# Minibinder variants against a thermonuclease family protein

The target is a thermonuclease family protein from Cellulomonadaceae: MLVVAWIGLGRPTTVDALTAALPWQQVTTTTTAPPAQAPAAAPAPAPVDTTDLTTPPADVEGPFRVVRVVDGDTIVVARPDRETRVRLIGIDTPESVAPDRPVECFGPEASARTTELLAGQTVTLRGDPTQDSVDQYGRELDYVWLPDGRLLNHVLVAEGFAVEHTYAAPYAYQQHLRDAQQQAQDAGAGLWSATTCGGVTG

The starting design is an 84-residue minibinder with four helices: MTFLEMLKEALEEMKEHGNPTSWDLAYNVFNMLSYAAWNPKVEVDFTKEELLEFLKEWLKEKGYSYEEFMKNWEELVEEKRKKQ

The two are predicted to dock like this:
Amino acid sequence: MLVVAWIGLGRPTTVDALTAALPWQQVTTTTTAPPAQAPAAAPAPAPVDTTDLTTPPADVEGPFRVVRVVDGDTIVVARPDRETRVRLIGIDTPESVAPDRPVECFGPEASARTTELLAGQTVTLRGDPTQDSVDQYGRELDYVWLPDGRLLNHVLVAEGFAVEHTYAAPYAYQQHLRDAQQQAQDAGAGLWSATTCGGVTG
Amino acid sequence: MTFLEMLKEALEEMKEHGNPTSWDLAYNVFNMLSYAAWNPKVEVDFTKEELLEFLKEWLKEKGYSYEEFMKNWEELVEEKRKKQ
Repeated sequence: MLVVAWIGLGRPTTVDALTAALPWQQVTTTTTAPPAQAPAAAPAPAPVDTTDLTTPPADVEGPFRVVRVVDGDTIVVARPDRETRVRLIGIDTPESVAPDRPVECFGPEASARTTELLAGQTVTLRGDPTQDSVDQYGRELDYVWLPDGRLLNHVLVAEGFAVEHTYAAPYAYQQHLRDAQQQAQDAGAGLWSATTCGGVTG
Repeated sequence: MTFLEMLKEALEEMKEHGNPTSWDLAYNVFNMLSYAAWNPKVEVDFTKEELLEFLKEWLKEKGYSYEEFMKNWEELVEEKRKKQ
């Protein structure tokens, strides 16, 4: 019964079911782009309380075991029924793993730092209603908290392993990450040091 | 960068940095297509046939069953429909 609607839309084949689940078939016109921002995927969670960076919001998901670190801003966590690739909201680490792009200055260092912070740990996660729930590569977009209460997104910027990155819209911790970046720059931390990258990673 | 180029990059990254199951692959493809459907920055520059041909060839090349992938895909679709 539950699959009947897809069979009816896509006719008899598994192939039709694959593509019938795609909202692009609901774009009946040539060339019409979807709205600039998709509707929020789920009912919007309560706004994130950003006044205390040492305490995760009450509505975080988890804890989840960290399965592996892909690079400084991308990790894999074990959800109950799947492994999920998580991309950290609001930051970019220098590239360390893309096969078709050069390794950037401090990319391996950022990946190593994320690995060190997460070794043997669990994390808690929370999306942001102002951001998409997944990115163009299918990664889940989340804030990531360490067991000691620190926001990993912030730690990496504050220590000079990542830079703040804003897509189209402000996000809950945007100002905190921008302030952390300014402080890292002023202190010459991590990638900002003249002895490492001088602020030039790629 | 076309959608299929981004899809290939994502799937190759998954293989390079892990041992993804057929379910993990289907889940990631589902996420990417959902993103493309709702985000105007991603141009819909592929046909259904191009997508399915790419998936079939890539899965075969990497040692995955296309039939198992499609079964996982159908299960994902059904799960998302139930939550609407």

The site centres on target R85 and the stretch from D132 to G138, which meet binder helices 1 and 2. Helix 1 also reaches target R68 and V70, while helices 3 and 4 lie against the target's largely hydrophobic N-terminal region.

Nothing here has been assayed: all structures and effects on binding are predictions. Each round makes replacements in the baseline, the best design so far.

## Round 1: H17R, K48A, R81K

Binder H17 makes a backbone hydrogen bond to target R68 and touches V70 and V97. Binder K48 forms a salt bridge with target D16 and rests on T19 and W24, while binder R81 has no lasting contact. The model predicts impaired binding, so the baseline stays.

The variant cannot be placed reliably on the target. Losing the salt bridge or bringing arginine near target R68 could be responsible, but neither is tested alone.

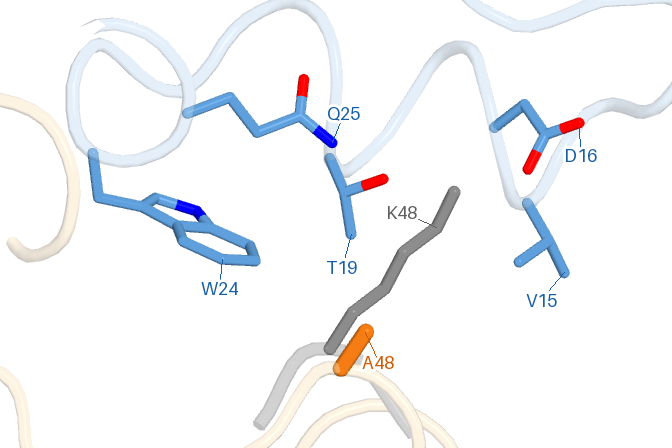
K48A overlaid on the baseline pose near target D16, T19 and W24, with the old side chain gray, the new one orange and target residues blue. Here and below, any dashes link polar atoms that lie close in one sampled model; only those that persist from model to model count as bonds in the text.

## Round 2: E13Q

Binder E13, in helix 1, pairs with target R85 and touches V70. In the E13Q variant, the binder's predicted hold is weaker, and E13 is kept.

No dependable pose emerges. Glutamine has nearly the shape of glutamate but no charge, which suggests that the attraction to target R85 matters.

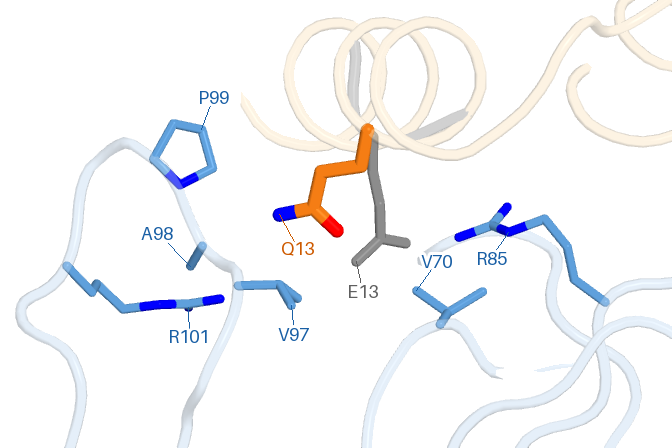
E13Q overlaid on the baseline pose near target V70, R85 and R101.

## Round 3: K48E, L55F, E78Y

Of these binder residues, only K48 in helix 3 steadily engages the target, at D16, T19 and W24. One would expect this variant to bind more weakly than the baseline, and it is dropped.

Its placement is uncertain. Glutamate could repel target D16, though the other replacements may contribute.

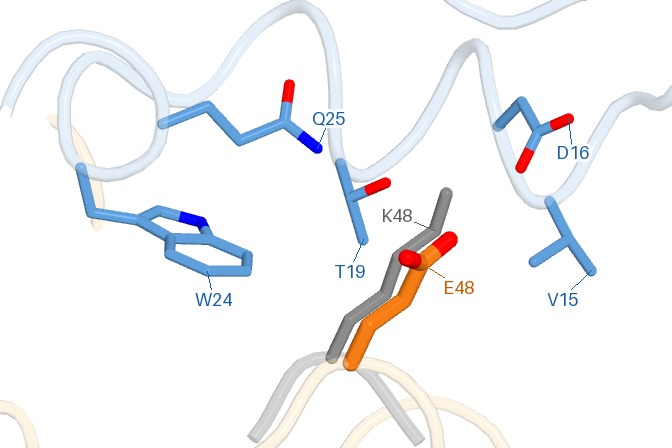
K48E overlaid on the baseline pose near target D16, T19 and W24.

## Round 4: W23R

Binder W23, in helix 2, only grazes target D81 and R82. Carrying W23R, the modelled complex appears far more stable, and this variant becomes the baseline.

The arginine lies against target D81, forming a salt bridge and a hydrogen bond to its backbone. As the pose shifts, binder Y27 gains a hydrogen bond to target E140 and binder E79 pairs with target R82, while binder A10 leaves target Y137. These polar gains probably outweigh the arginine's proximity to the like charge of target R82.

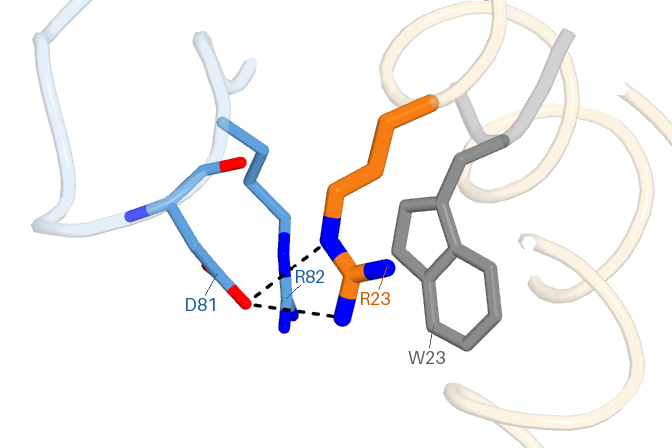
W23R beside target D81 and R82.

## Round 5: Y27E

Binder Y27, in helix 2, rests on target R82 and hydrogen-bonds to E140. The model predicts greatly impaired binding for Y27E, so tyrosine stays.

Glutamate forms a salt bridge with target R82, but the binder moves and its R23 no longer packs against target D81. The new charge pair apparently cannot replace a ring whose hydroxyl reaches target E140.

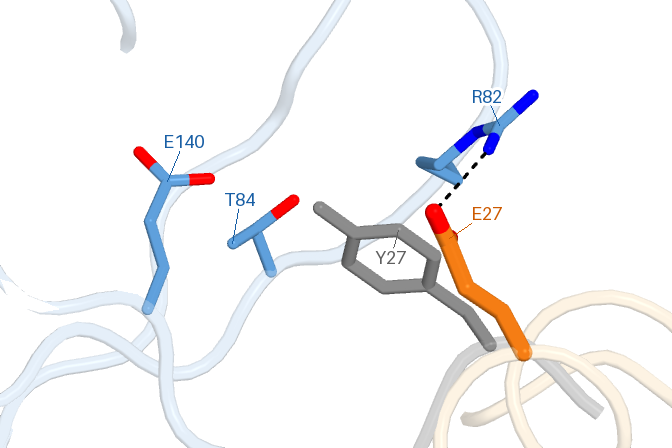
Y27E beside target R82, T84 and E140.

## Round 6: T47G, L51H

Binder T47, in a loop, brushes target W24 and Q26, and binder L51, in helix 3, brushes target L18. In this variant the computed hold is weaker, and neither replacement is kept.

Glycine skims target A21 and P23, and histidine finds no steady partner. Binder E9 and A10 gain packing with target Y137, and binder F30 with target V15, so the contacts do not explain the decline.

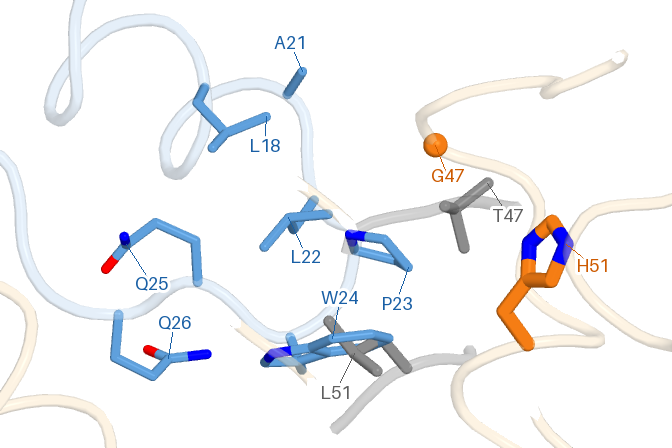
T47G and L51H near target L18, A21, P23 and W24.

## Round 7: N28Q, Y35Q

In helix 2, binder N28 hydrogen-bonds to target R85 and the Y137 backbone. Binder Y35 covers target D132 and V134 to Q136 and hydrogen-bonds to Y167. One would expect far weaker binding from this variant, and the baseline stands.

The model finds no reliable pose. Glutamine may be too long for the bonds at position 28 and lack the broad face needed at 35, but the effects cannot be separated.

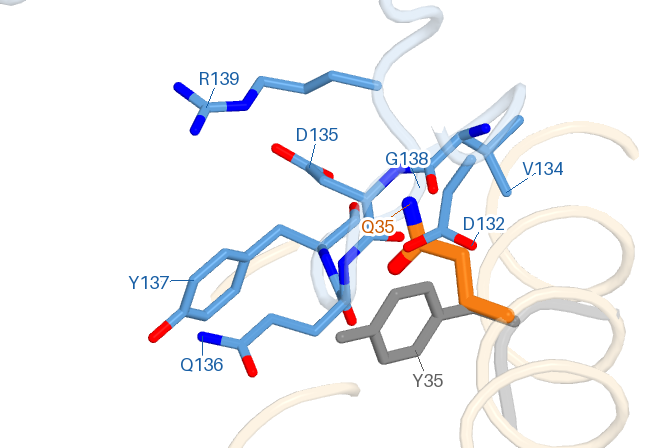
Y35Q overlaid on the baseline pose near target D132, V134, D135 and Q136.

## Round 8: M14E, T47V

Binder M14, in helix 1, leans on target R85, while binder T47 grazes target W24 and Q26. With both replacements, the predicted complex appears far less stable, and they are discarded.

Glutamate hardly reaches target R68 or R85, and valine has no lasting contact. Binder N28 also loses its contacts with target Y137 and G138. Methionine's packing may help seat this region, although T47V could share the blame.

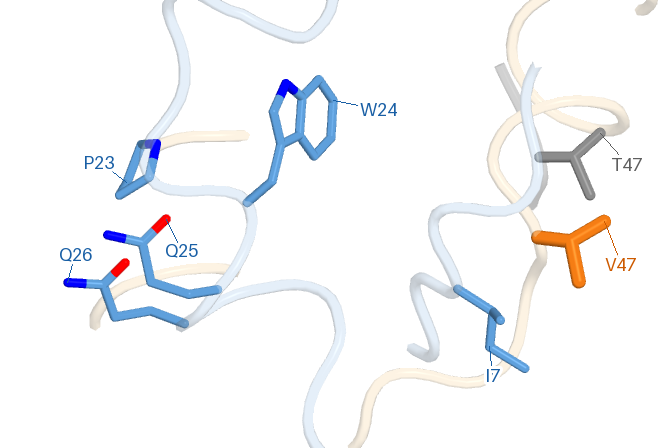
T47V near target P23, W24 and Q26.

## Round 9: H17D, W73L

Binder H17 has a backbone hydrogen bond to target R68 and touches V97. Binder W73, in helix 4, lies on target L18. The model predicts improved binding, and both replacements enter the baseline.

Aspartate keeps the backbone bond, adds a salt bridge with target R68 and touches V70. Leucine meets target V15, and binder V44, M70 and V77 gain contacts with target W24, V15 and P12, respectively. Charge pairing, repacking or both could explain the gain.

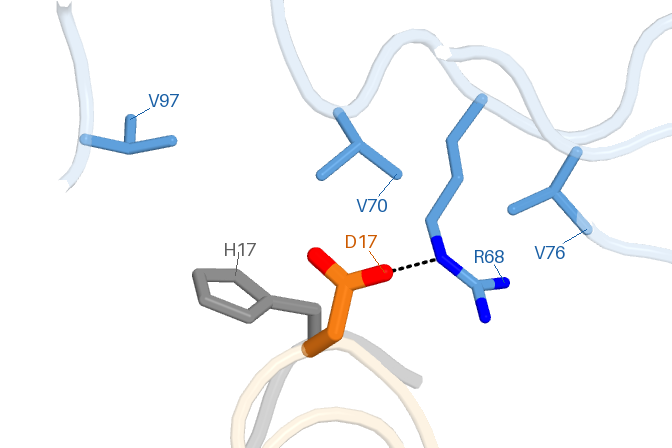
H17D beside target R68, V70 and V97.

## Round 10: Y27N, M32V, L33F

Along helix 2, binder Y27 contacts target R82, T84 and E140, binder M32 covers target Q136 and Y137, and binder L33 meets target L18 and L22. The variant's predicted hold is weaker, so it is set aside.

Asparagine hydrogen-bonds to target R82 but misses T84 and E140, and valine only skims the target loop. Phenylalanine adds target T19, while other contacts rearrange. The shortened side chains plausibly give up more than the new ring supplies.

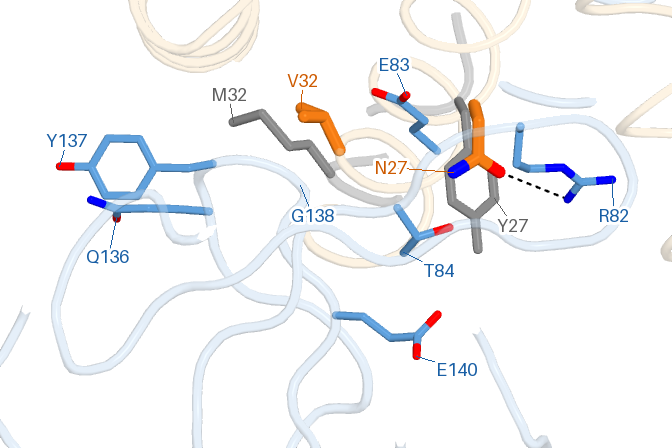
Y27N and M32V near target R82, Q136, Y137 and E140.

## Round 11: A10F, A37L, L73H

Binder A10 lightly touches target R85 and Y137, binder A37 skims the target's N-terminal region, and binder L73 rests on target V15. One would expect this variant to bind far more weakly, and it is not kept.

Each new side chain finds target partners: phenylalanine meets R85, Y137 and R139, leucine meets W6, L22 and W24, and histidine bonds to the L18 backbone. However, binder M14 and N28 lose their packing against target R85 and G138, suggesting that added bulk displaces central contacts.

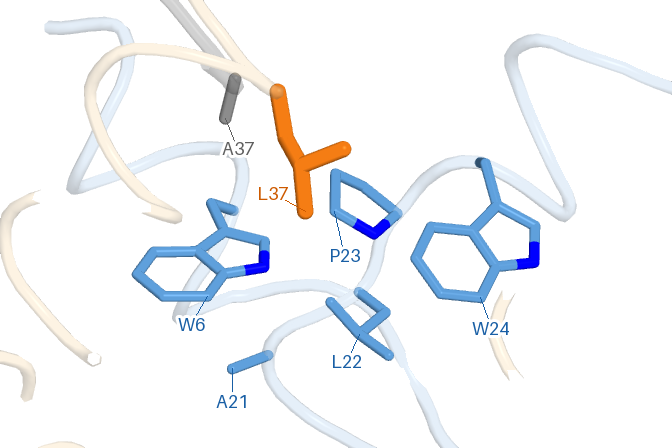
A37L near target W6, L22 and W24, with the old binder overlaid on the new pose.

## Round 12: V44L

Binder V44, in a loop, sits against target P23 and W24. Carrying V44L, the modelled complex appears about as stable as the baseline, which is retained.

Leucine touches target L22 and P23, and binder V77 leaves target P12. This looks like an even exchange of hydrophobic contacts.

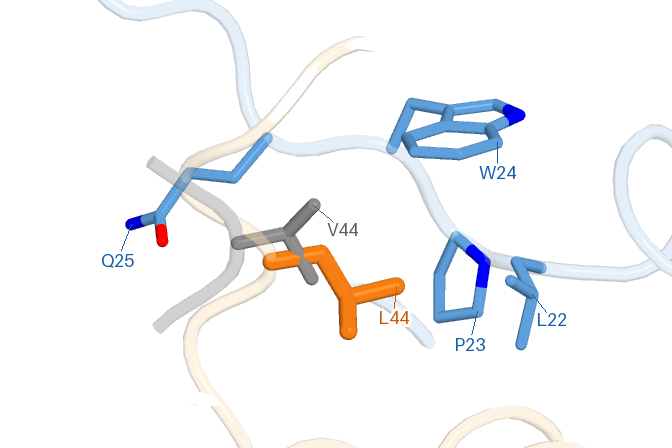
V44L beside target L22, P23 and W24.

## Round 13: M6K, W38K, L76F

Binder M6, in helix 1, lies on target Q136 and Y137. Binder W38 touches target V3, and binder L76 touches target R82. The model predicts improved binding, and all three replacements are carried forward.

Binder K6 keeps the packing with its long aliphatic stem and adds a hydrogen bond to target Q136. Binder K38 has no steady partner, and binder F76 remains against target R82. That arginine loses both its salt bridge with binder E79 and its unfavorable proximity to binder R23. The new hydrogen bond and reduced repulsion may help, but no single replacement can be credited.

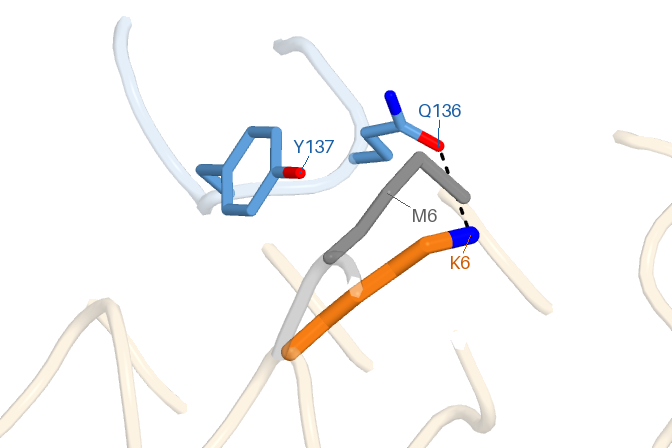
M6K beside target Q136 and Y137.

## Round 14: D24H, K38L, V42Y

Binder D24, in helix 2, touches target E83 and hydrogen-bonds to its backbone despite their like charges. Binder K38 and V42 have no lasting contacts. In this variant the predicted hold is far weaker, and the baseline stays.

No trustworthy pose is available. Histidine may fit the backbone bond poorly, though the two new hydrophobic side chains could also matter.

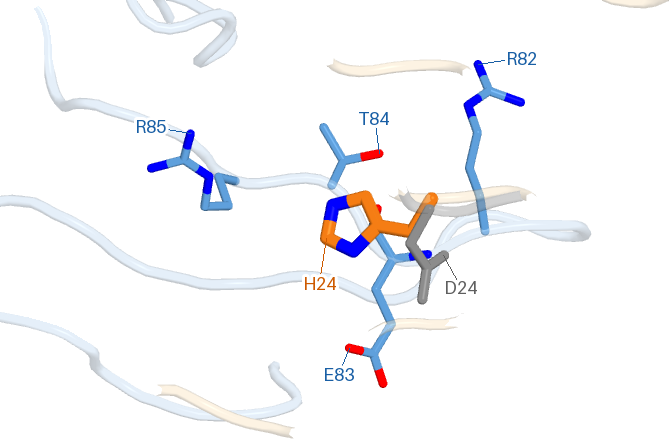
D24H overlaid on the baseline pose near target R82, E83, T84 and R85.

## Round 15: R23E, K80R, Q84E

Binder R23 pairs with target D81, while binder K80 and Q84 make no steady contact. One would expect weaker binding from this variant, and it is dropped.

Binder E23 merely brushes target R82, and the other new residues stay unengaged. Binder D24 and Y27 lose their hydrogen bonds to target E83 and E140, although binder Y35 gains one to target Y167. Charge reversal beside target D81 is the likely cause, consistent with round 4.

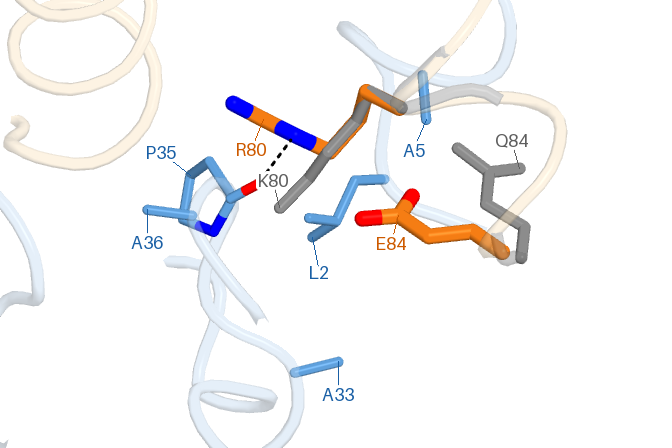
Q84E and K80R with target L2, A5 and P35, the old binder overlaid on the new pose.

## Round 16: S34D, V44Y

Neither binder S34, in helix 2, nor V44 steadily touches the target in this baseline. With both replaced, the computed complex appears about equally stable, and neither replacement is adopted.

Aspartate grazes target S133 and V134, and tyrosine finds no partner, which probably explains the indifference.

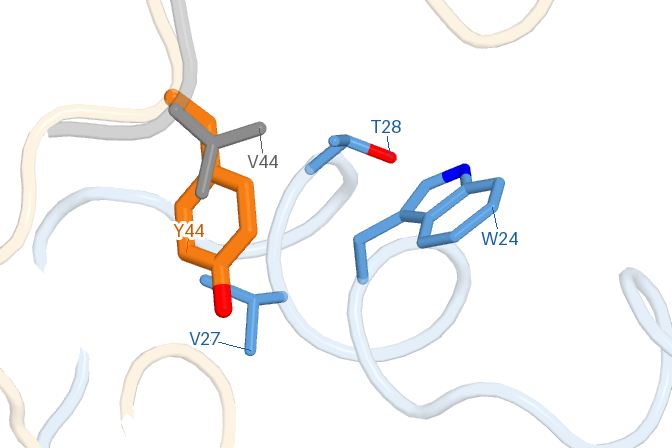
V44Y with target W24, V27 and T28, the old binder overlaid on the new pose.

## Round 17: K48Q, Q84L

Binder K48 no longer has a steady target contact, and the binder's terminal Q84 also has none. The model predicts essentially unaltered binding, so the baseline stands.

Neither new residue engages the target. Unlike in rounds 1 and 3, there is no salt bridge at position 48 to lose, which may explain the tolerance.

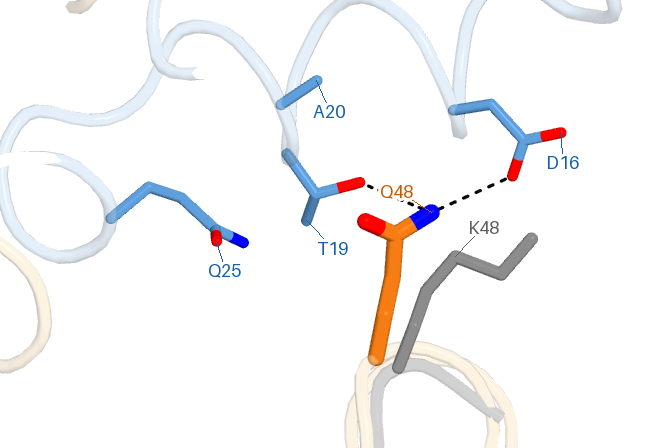
K48Q with target D16 and T19, the old binder overlaid on the new pose.

## Round 18: L52F

Binder L52, in helix 3, has no lasting target contact. In the L52F variant the predicted hold is about the same, and leucine is kept.

Phenylalanine reaches target V15 and T19, and binder E74 also meets target V15, but binder K6 loses its hydrogen bond to target Q136. The gains and the loss may cancel.

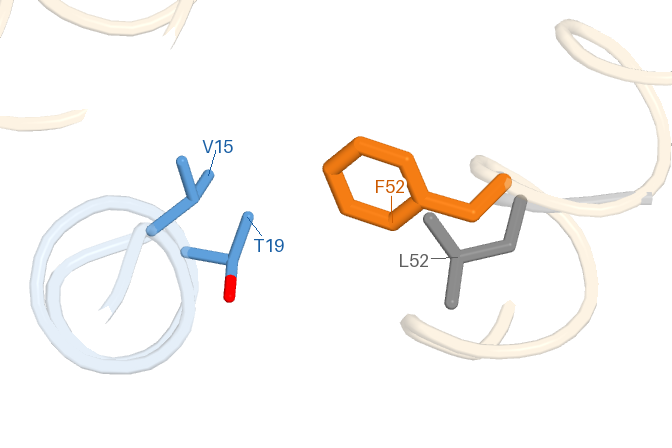
L52F beside target V15 and T19, with the old binder overlaid on the new pose.

## The best design and what the target favors

The best design is the round 13 variant, which carries M6K, H17D, W23R, W38K, W73L and L76F and is predicted to bind far better than the start: MTFLEKLKEALEEMKEDGNPTSRDLAYNVFNMLSYAAKNPKVEVDFTKEELLEFLKEWLKEKGYSYEEFMKNLEEFVEEKRKKQ

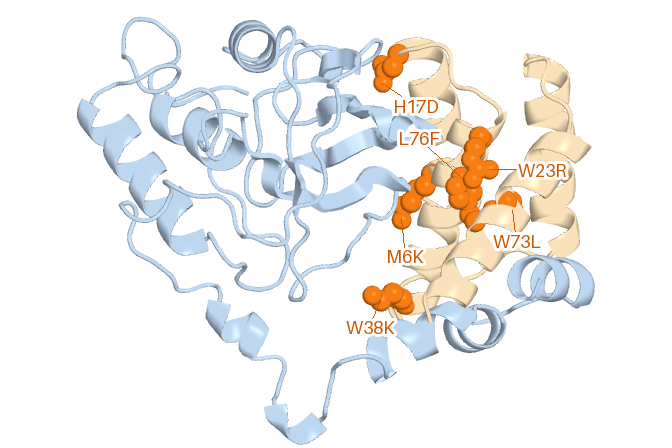
The final complex, with the target pale blue, the binder pale orange and side chains that differ from the start as orange spheres.

The predictions favor matched charges along the site. The clearest cases, each tested alone, are arginine at binder position 23 facing target D81 and glutamate at 13 facing target R85. Aspartate at 17, lysine at 6 and phenylalanine at 76 are favored only as parts of combined changes, and the salt bridge from position 17 to target R68 does not persist in the final model.

Helix 2 carries most of the modelled interface. Tyrosine is preferred at binder position 27, spanning target R82, T84 and E140. Combined replacements also support keeping short hydrogen-bonding side chains at 24 and 28, flexible methionines at 32 and at 14 in helix 1, and an aromatic ring at 35. Binder N31 bonds to the backbone of target G138 but is never varied.

The predictions argue against removing the charge at 13, reversing it at 23, shortening the helix 2 side chains that cover the target, or adding bulk that displaces binder M14 and N28. Extra hydrophobic contact with the target's N-terminal region brings no consistent predicted gain.